User: The target is a MoaD/ThiS family protein from Chloroflexota, and the binder is a 65-residue minibinder.
Target sequence: MVSVTVEVYGTLRLRTKRKYIYVEIPEVSDRKDLAFALSKVCPDLVGIAINSDATDFNDTYSINLNGLTFLDNDSFRVMSGDSIILLSNQAGG
Starting binder: SRRLREIAERAPPDPDAALALMSRALRASEYGERGERELRRLFEEAGPTTGQAVADLFEEVRAEQ

Folding the sequences together gives this model.
């Protein structure tokens, strides 16, 4: 398990009252691992960026690792201190 | 580079999120910390509604690759 920082923007900041959310996930994770872990530390994201049953992110959101790689694939590797940038694909979101 | 172009094309509509994504991409590129600093200065001077200025910066970065 490594500690990563999830960064939120726009209305997610208003809804969560946070800019940075620290989560622990396996070093090799998939989107579902991240969505589940994030739902535990920040339930306010459930029904917004995370789907209602907390199994994945909604498809209106994108996830980027360190400003480099969009996490479109099932599996990815993270290191402690990595940033996960959670982005709304829609205006006003 | 092709990676910078993808990031520009997929940049979110929220200006703060777009800045965060693009500044990190520039920092990791051959333009390094200077590139990130120039982007932040552009946003500070022109404000978050200056999408054309951001697009122009990415075109300059792309052309230099």
């Amino acid at each position: 398990m490594v500690s990563v920082t999830v960064e939120v923007y726009g209305t997610l900041r208003l809804r969560t009252k946070r800019k940075y959310i620290y989560v622990e996930i396996p070093e090799v994770s998939d989107r579902k691992d991240l969505a589940f872990a994030l739902s535990k530390v920040c339930p306010d994201l459930v029904g917004i960026a995370i789907n209602s049953d907390a199994t994945d992110f909604n498809d209106t959101y994108s996830i980027n690792l360190n400003g480099l790689t969009f996490l479109d694939n099932d599996s990815f590797r993270v290191m402690s201190g990595d940033s996960i940038i959670l982005l709304s694909n829609q205006a006003g979101g | 580079s092709r990676r910078l172009r993808e990031i520009a094309e997929r940049a979110p509509p929220d200006p703060d999120a777009a800045l965060a994504l693009m500044s990190r991409a520039l920092r990791a590129s051959e333009y390094g910390e200077r590139g990130e600093r120039e982007l932040r200065r552009l946003f500070e001077e022109a404000g978050p509604t200056t999408g054309q200025a951001v697009a122009d910066l990415f075109e300059e970065v792309r052309a230099e690759q």
What happens with Pro12→Met + Ala20→Phe + Leu21→Ile?

Advisor: First, every structure and every outcome here comes from computation; none has been measured. This trial scores below the starting design, which remains the best design so far. In that design, binder Pro12 lies against target Leu87, Ala20 against Tyr9, and Leu21, also in helix 2, against Asn64, Gly67 and Leu87. The variant's binding pose is too uncertain to read new contacts. Perhaps the much larger Phe crowds the space Ala20 fills, but the three mutations can't be separated.

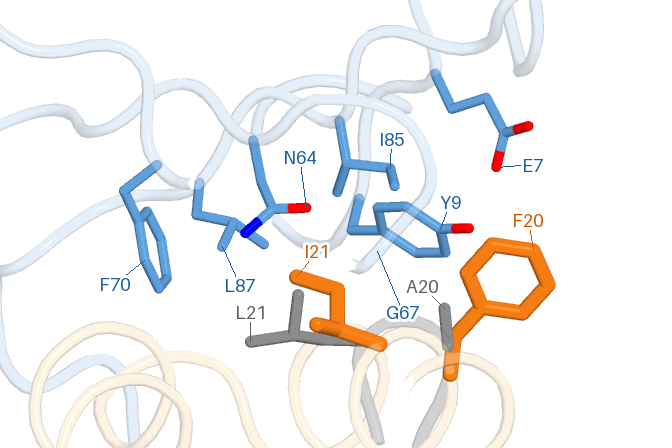
Binder mutations Leu21→Ile and Ala20→Phe near target Tyr9, Asn64 and Leu87, with old side chains gray, new ones orange and target residues blue. The close-ups each come from a single predicted structure, whose polar contacts are dashed; only those that persist from model to model count as bonds in the text.

User: From the same start, what about Glu6→Gln + Asp16→Asn + Leu21→Thr?

Advisor: It underperforms in silico, so the starting design stands. Leu21 is the binder residue here with substantial contacts, to target Asn64, Gly67 and Leu87; Glu6 only grazes Phe70, and Asp16 only grazes Tyr9. Thr is smaller and more polar than Leu, which may weaken the greasy contact with Leu87. The model doesn't settle on a pose, so that is an inference.

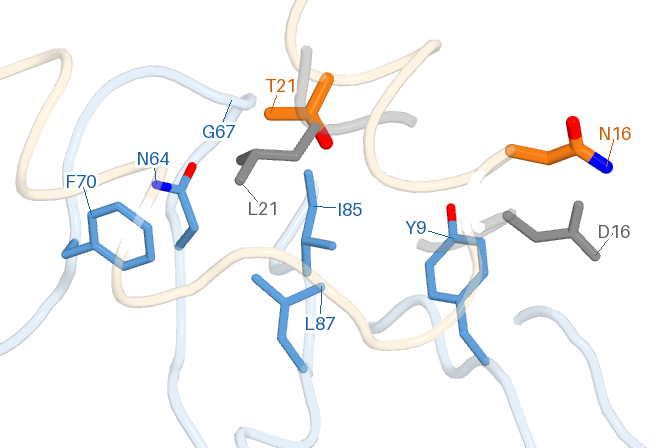
Binder mutations Leu21→Thr and Asp16→Asn, laid onto the earlier design's pose, near target Tyr9, Asn64 and Leu87.

User: Now Ile7→Pro in helix 1, with Leu21→Phe + Ala25→Asn in helix 2?

Advisor: By the model, this one is less likely to bind than the best design so far, and it is dropped. Ile7 sits lightly by target Gly67, Leu68 and Phe70, and Ala25 lightly by Gly67, while Leu21 makes the firmer contacts described above. Pro tends to disrupt helices, so Ile7→Pro may disturb the binder itself. No reliable pose shows what replaces the old contacts.

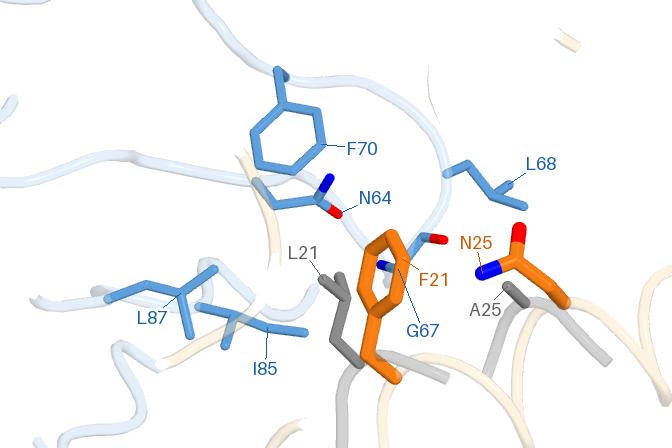
Binder mutations Leu21→Phe and Ala25→Asn, laid onto the earlier design's pose, near target Asn64, Gly67, Leu68 and Leu87.

User: And Ala20→Arg + Leu21→His + Ala25→Leu, all in helix 2?

Advisor: The trio is predicted to destabilize the complex, and the starting design is kept. Ala20 touches target Tyr9 with a small side chain, and Leu21 offers a greasy one to Leu87. Arg is long and charged and His is polar, so both may suit those places poorly. The new pose is unclear, and Ala25→Leu could contribute too.

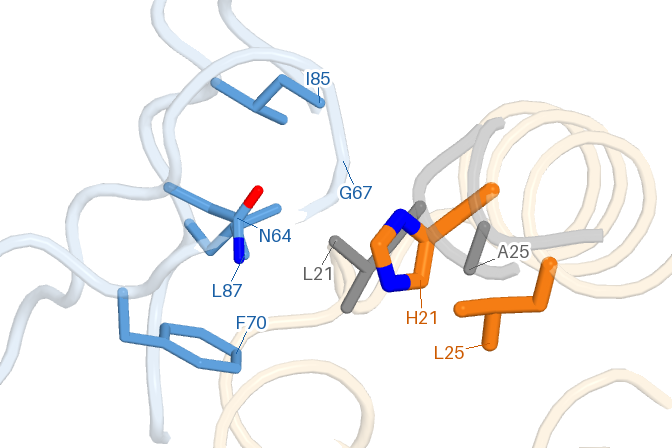
Binder mutations Leu21→His and Ala25→Leu, laid onto the earlier design's pose, near target Asn64, Gly67 and Leu87.

User: What if the mutations are Arg10→Gln + Pro13→Ala + Arg24→Phe?

Advisor: They score below the best design so far, which is unchanged. Arg10, in helix 1, lies on target Phe70 and forms a salt bridge with Asp72. Arg24, in helix 2, pairs with Glu7 and rests on Ile85, while Pro13, in the loop between them, touches Asn89, Gln90 and Ala91. Neither Gln nor Phe carries a positive charge, so both salt bridges become impossible, a likely part of the loss. The variant has no dependable pose.

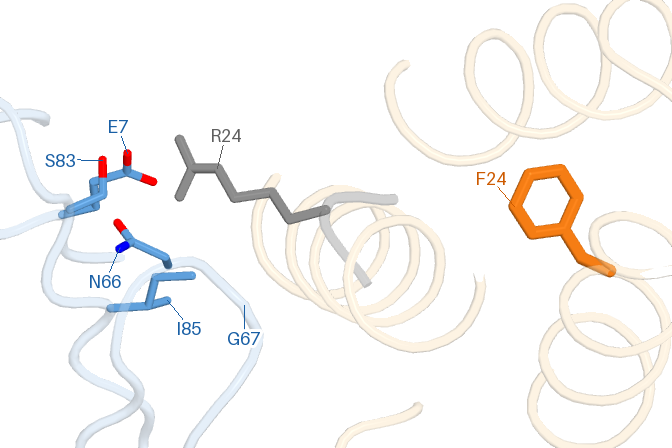
Binder mutation Arg24→Phe, laid onto the earlier design's pose, near target Glu7, Asn66 and Ile85.

User: Suppose position 10 keeps its positive charge: Glu6→Thr + Arg10→Lys + Asp16→Tyr?

Advisor: This trial also underperforms in silico, and is not carried forward. Lys could in principle still pair with target Asp72, yet the model gives no trustworthy pose to show whether it does. Glu6 and Asp16 make only slight contacts, with Phe70 and Tyr9. The contacts don't reveal which mutation costs the most.

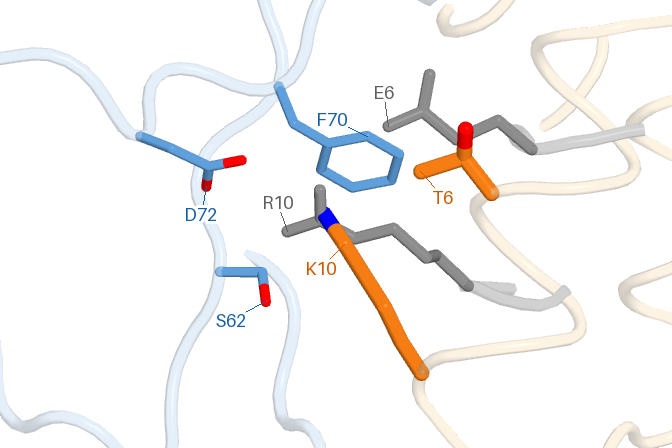
Binder mutations Arg10→Lys and Glu6→Thr, laid onto the earlier design's pose, near target Ser62, Phe70 and Asp72.

User: Next, Glu6→His + Ala20→Val + Leu21→Phe?

Advisor: The starting design remains ahead; this variant is less likely to bind, by the model. Ala20→Val is a modest enlargement beside target Tyr9, and Leu21→Phe puts an aromatic ring where Leu meets Asn64, Gly67 and Leu87. The added bulk may fit poorly, though the pose is again too uncertain to check, and Glu6→His is a third possible cause.

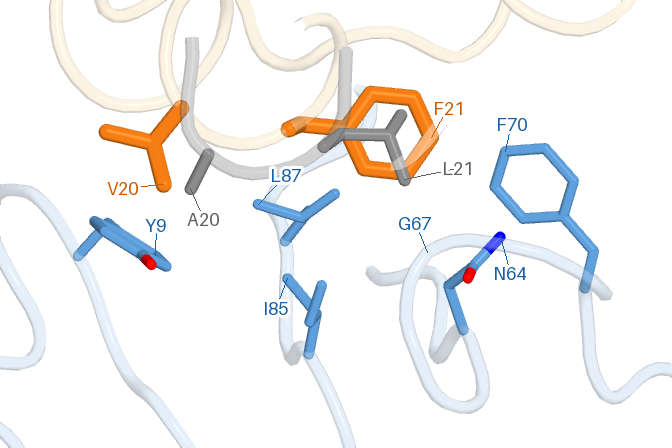
Binder mutations Leu21→Phe and Ala20→Val near target Tyr9, Asn64, Gly67 and Leu87.

User: What about Asp16→Glu in helix 2, plus Ala53→Gly + Phe58→Leu in helix 4?

Advisor: It outperforms the starting design in silico by a wide margin and becomes the best design so far. Asp16 only grazes target Tyr9, whereas Glu16 forms a salt bridge with Arg13. Glu has the same charge on a longer side chain, which may be what lets it reach. Ile7 also gains a contact with Phe70. Positions 53 and 58 don't touch the target before or after, but their share of the gain isn't isolated.

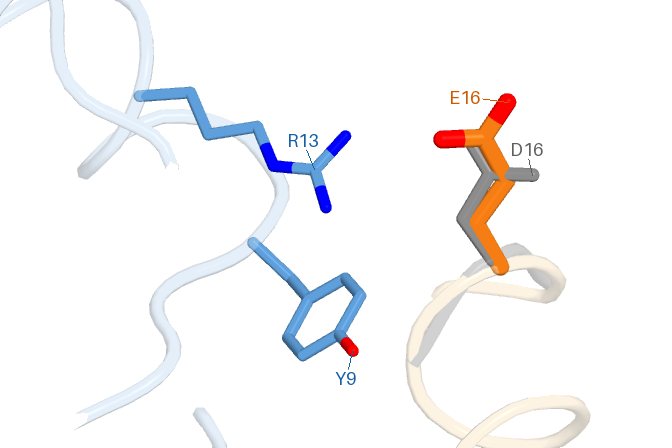
Binder mutation Asp16→Glu near target Tyr9 and Arg13.

User: On that new design, try Glu6→Asn + Ala20→Ser + Ala25→Lys.

Advisor: It scores far below the best design so far and is discarded. Ser20 keeps the contact with target Tyr9 and even adds a hydrogen bond to it, and Lys25 only skims Gly67 and Leu68. But Asn6 loses the contact Glu6 makes with Phe70, and Arg3 comes off Leu68. Those lost contacts may outweigh the new hydrogen bond, though they hardly account for so large a drop.

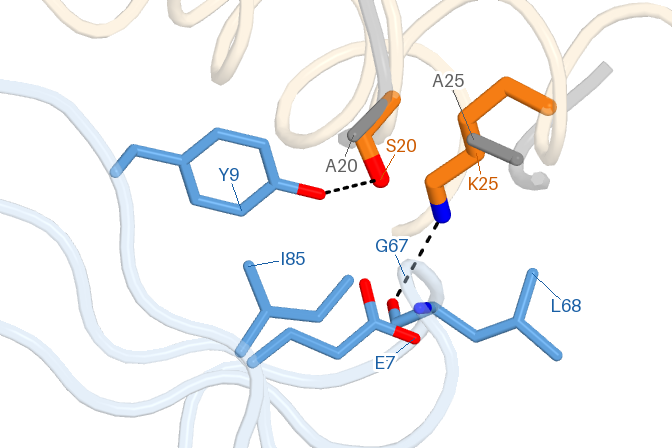
Binder mutations Ala20→Ser and Ala25→Lys near target Glu7, Tyr9, Gly67 and Leu68.

User: And Ala8→Val + Gly35→Ala + Glu60→Arg, in helices 1, 3 and 4?

Advisor: This set is predicted to stabilize the complex, and it is carried forward as the best design so far. None of the three positions has a steady contact with the target, in either version. The interface therefore doesn't explain the gain; an effect on the binder's own fold is possible, but not shown.

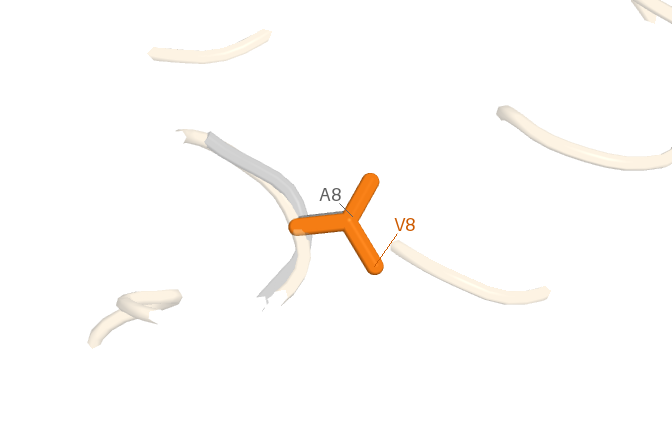
Binder mutation Ala8→Val, with no target residue close enough to be drawn.

User: Now Arg10→Ile + Glu16→Ile + Arg24→Lys?

Advisor: The result is far worse than the best design so far, which stays. Ile10 still touches target Phe70 but loses the salt bridge to Asp72; Ile16 lies on Tyr9 but loses the one to Arg13. Lys24 keeps its pairing with Glu7 and its contacts with Asn66 and Ile85. Losing two charge pairs is a plausible reason, alongside the lost contacts of Glu6 and Ile7 with Phe70.

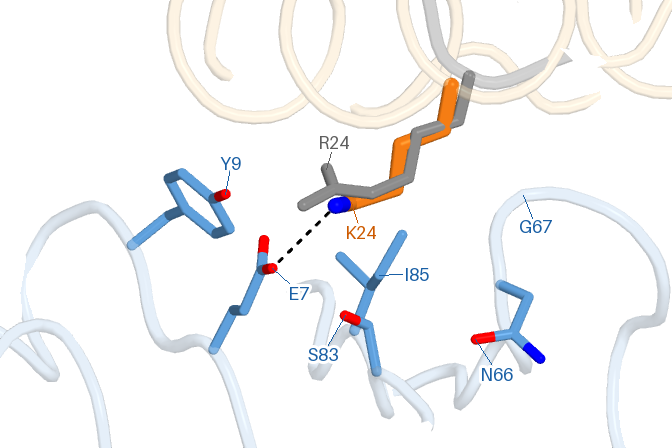
Binder mutation Arg24→Lys near target Glu7, Asn66 and Ile85.

User: How does Arg10→Tyr + Ala17→Pro + Ala25→Arg do?

Advisor: Much less likely to bind, by the model, so it goes no further. Tyr10 rests on target Phe70, but being uncharged it can't replace the salt bridge to Asp72, which may be a main cost. Pro17 still touches Tyr9, and Arg25 gains a hydrogen bond to the backbone of Gly67. Asp14 finds new contacts at Ala91 and Gly92, while Arg3 loses Leu68 and Glu6 loses Phe70.

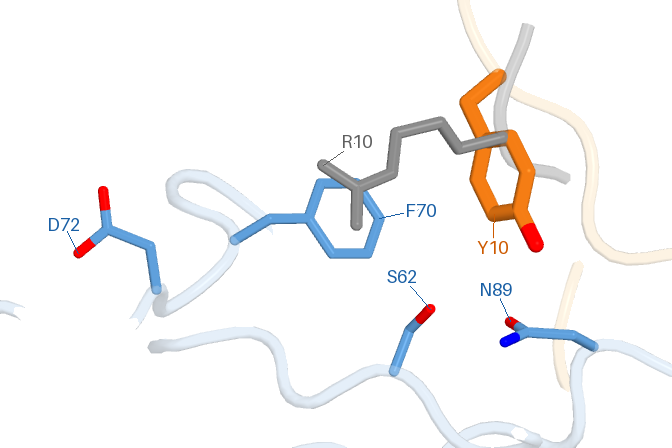
Binder mutation Arg10→Tyr near target Ser62, Phe70, Asp72 and Asn89.

User: Then Glu6→Trp + Pro13→Glu + Ala17→Val?

Advisor: These are predicted to destabilize the complex strongly, and the best design so far is untouched. Before the change, Glu6 rests on target Phe70, Pro13 on Asn89, Gln90 and Ala91, and Ala17 on Tyr9. Each replacement is larger, so crowding is one possible cause. With no settled pose, the contacts can't confirm it.

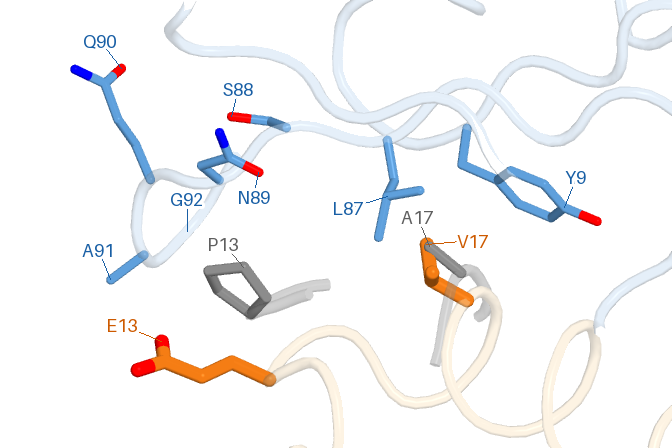
Binder mutations Pro13→Glu and Ala17→Val near target Tyr9, Asn89, Gln90 and Ala91.

User: What about Ile7→Phe + Arg10→Val + Ala28→Arg?

Advisor: It underperforms badly in silico and is set aside. Phe7 holds target Phe70 and adds Gly67, and Arg28 reaches Leu68 more firmly than Ala28 does. Val10, however, touches nothing steadily, so both the Phe70 contact and the Asp72 salt bridge of Arg10 disappear. Val is short and uncharged, which fits that loss, although Arg3 and Glu6 lose contacts as well.

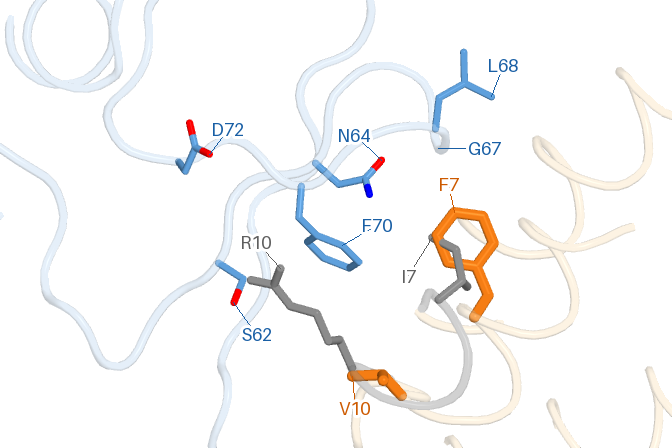
Binder mutations Ile7→Phe and Arg10→Val near target Gly67, Leu68, Phe70 and Asp72.

User: And three changes along helix 2: Ala17→Tyr + Ala20→His + Leu21→Phe?

Advisor: That scores far below the best design so far, which is retained. Ala17 and Ala20 both touch target Tyr9, while Leu21 sits on Asn64 and Leu87. Three ring-bearing side chains in place of smaller ones may be too much bulk for this surface. The model offers no firm pose, and no single mutation can be blamed.

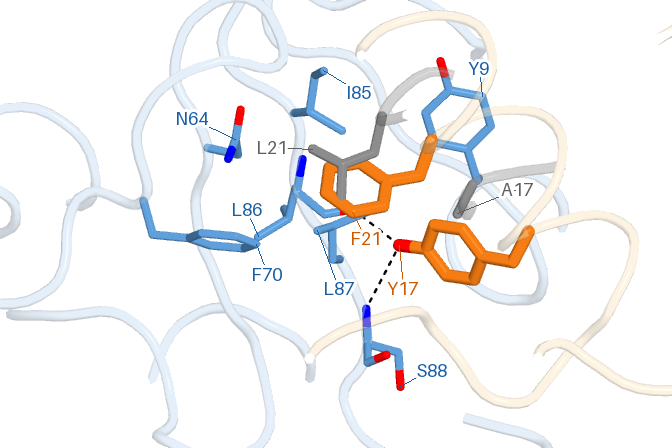
Binder mutations Ala17→Tyr and Leu21→Phe near target Tyr9, Asn64 and Leu87.

User: Next, Pro12→Asp + Glu16→Asp + Arg24→Tyr?

Advisor: A large predicted loss, so nothing changes in the best design so far. Pro12 covers target Leu87, Glu16 pairs with Arg13, and Arg24 pairs with Glu7 while lying on Asn66 and Ile85. Tyr24 has no positive charge to offer Glu7, a likely contributor. Asp16 keeps the negative charge on a shorter side chain, but without a clear pose its effect is unknown.

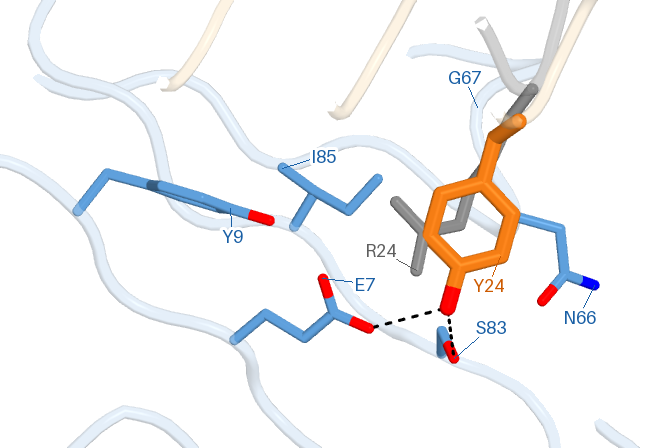
Binder mutation Arg24→Tyr near target Glu7, Asn66 and Ile85.

User: What does Met22→Leu in helix 2, with Glu45→Arg + Ala46→Ser in helix 3, do?

Advisor: It scores above the best design so far and takes its place. None of the three residues steadily touches the target, before or after. Elsewhere, Ile7 gains target Leu68 and Leu21 gains Phe70, while Arg3 loses Leu68 and Glu6 moves off Phe70, away from the like charge of Asp72. These shifts are mixed, so they don't clearly explain the improvement.

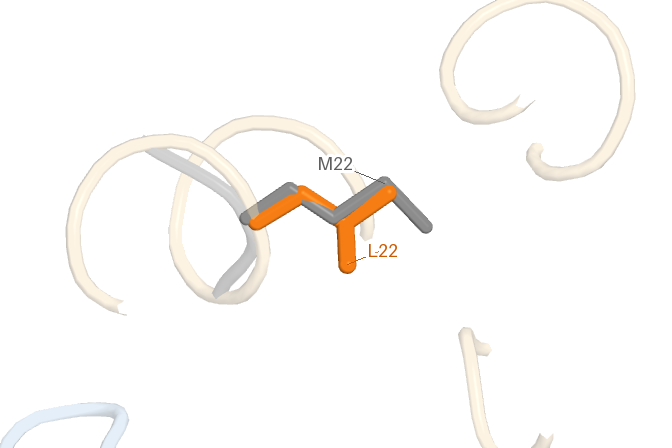
Binder mutation Met22→Leu, with no target residue close enough to be drawn.

User: From there, Ala20→Lys + Leu21→Tyr + Arg24→His?

Advisor: Far less likely to bind, by the model; the mutations are rejected. They alter the contacts with target Tyr9 (Ala20), with Asn64, Phe70 and Leu87 (Leu21), and with Glu7, Asn66, Gly67 and Ile85 (Arg24). Lys brings a long charged chain to a place held by small Ala, which may be unfavorable. The pose is lost, so the three effects stay tangled.

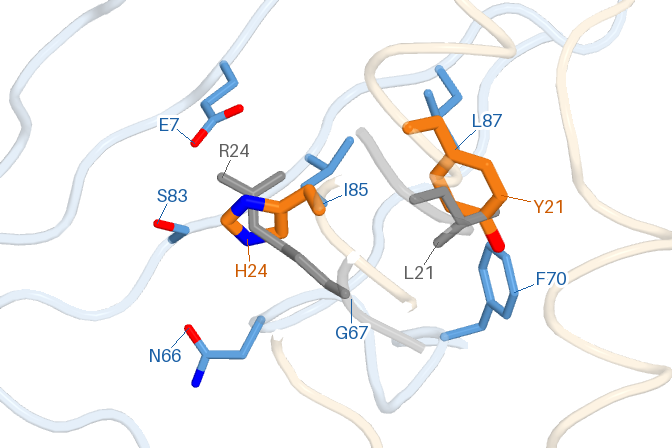
Binder mutations Arg24→His and Leu21→Tyr near target Glu7, Asn64's neighbor Asn66, Phe70 and Leu87.

User: And Ile7→Leu + Ala25→Tyr + Pro48→Ala?

Advisor: This trial falls far short of the best design so far, which is kept. Leu7 holds target Phe70 but loses Leu68; Tyr25 merely brushes Gly67, as Ala25 does; position 48 is away from the target. Glu16 loses its contact with Tyr9 and Leu21 its contact with Phe70, while Arg3 and Glu6 gain some. The weaker greasy contacts may matter, but they don't fully explain the size of the drop.

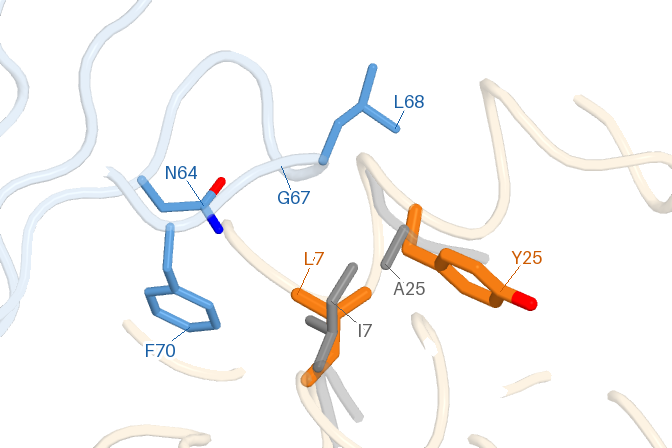
Binder mutations Ile7→Leu and Ala25→Tyr near target Gly67, Leu68 and Phe70.

User: Which design is the overall best?

Advisor: The one that adopted Met22→Leu + Glu45→Arg + Ala46→Ser, on top of the two earlier sets carried forward. It is predicted to outperform the start by a wide margin.
Final binder: SRRLREIVERAPPDPEAALALLSRALRASEYGERAERELRRLFERSGPTTGQGVADLLERVRAEQ

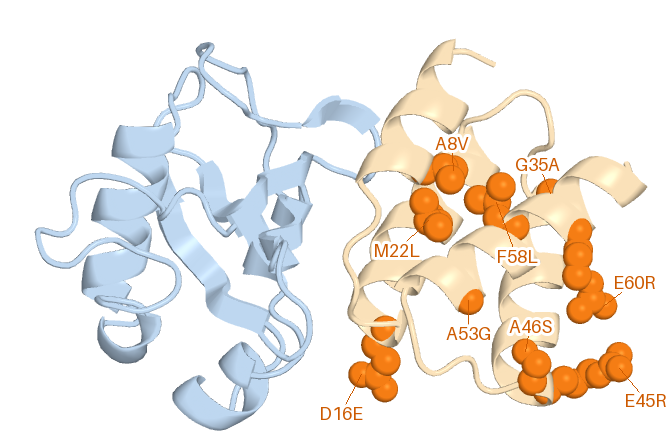
The whole final complex, with the target pale blue, the binder pale orange and the side chains that differ from the start shown as orange spheres.

User: So what does this target want from a binder?

Advisor: The predictions favor charge pairs around a greasy center. Arg10 lies on target Phe70 and pairs with Asp72; every replacement tried, even Lys, sits in a losing set. Arg24 pairs with Glu7, and although Lys preserves that pairing, its set loses too. At position 16, Glu pairs with Arg13 and belongs to a winning set, while sets with Asn, Tyr, Ile or a return to Asp lose.

In the middle, Leu21 meets Asn64, Phe70 and Leu87, and Ile7 meets Leu68 and Phe70. The predictions favor keeping both: polar or aromatic replacements at 21, and Pro, Phe or Leu at 7, all come in losing sets. Ala17 and Ala20 suggest small side chains beside Tyr9, though even Ser20 fails in its company. Pro12 on Leu87 and Pro13 along Asn89 to Ala91 are also best left alone.

Avoid trading away the charges at 10, 16 and 24, or adding bulk at 17 and 20. Because mutations always came in threes, these are leanings, not proofs for single residues. Two of the winning sets don't touch the target at all, so positions away from the interface deserve attention too, even though the contacts don't say why they help.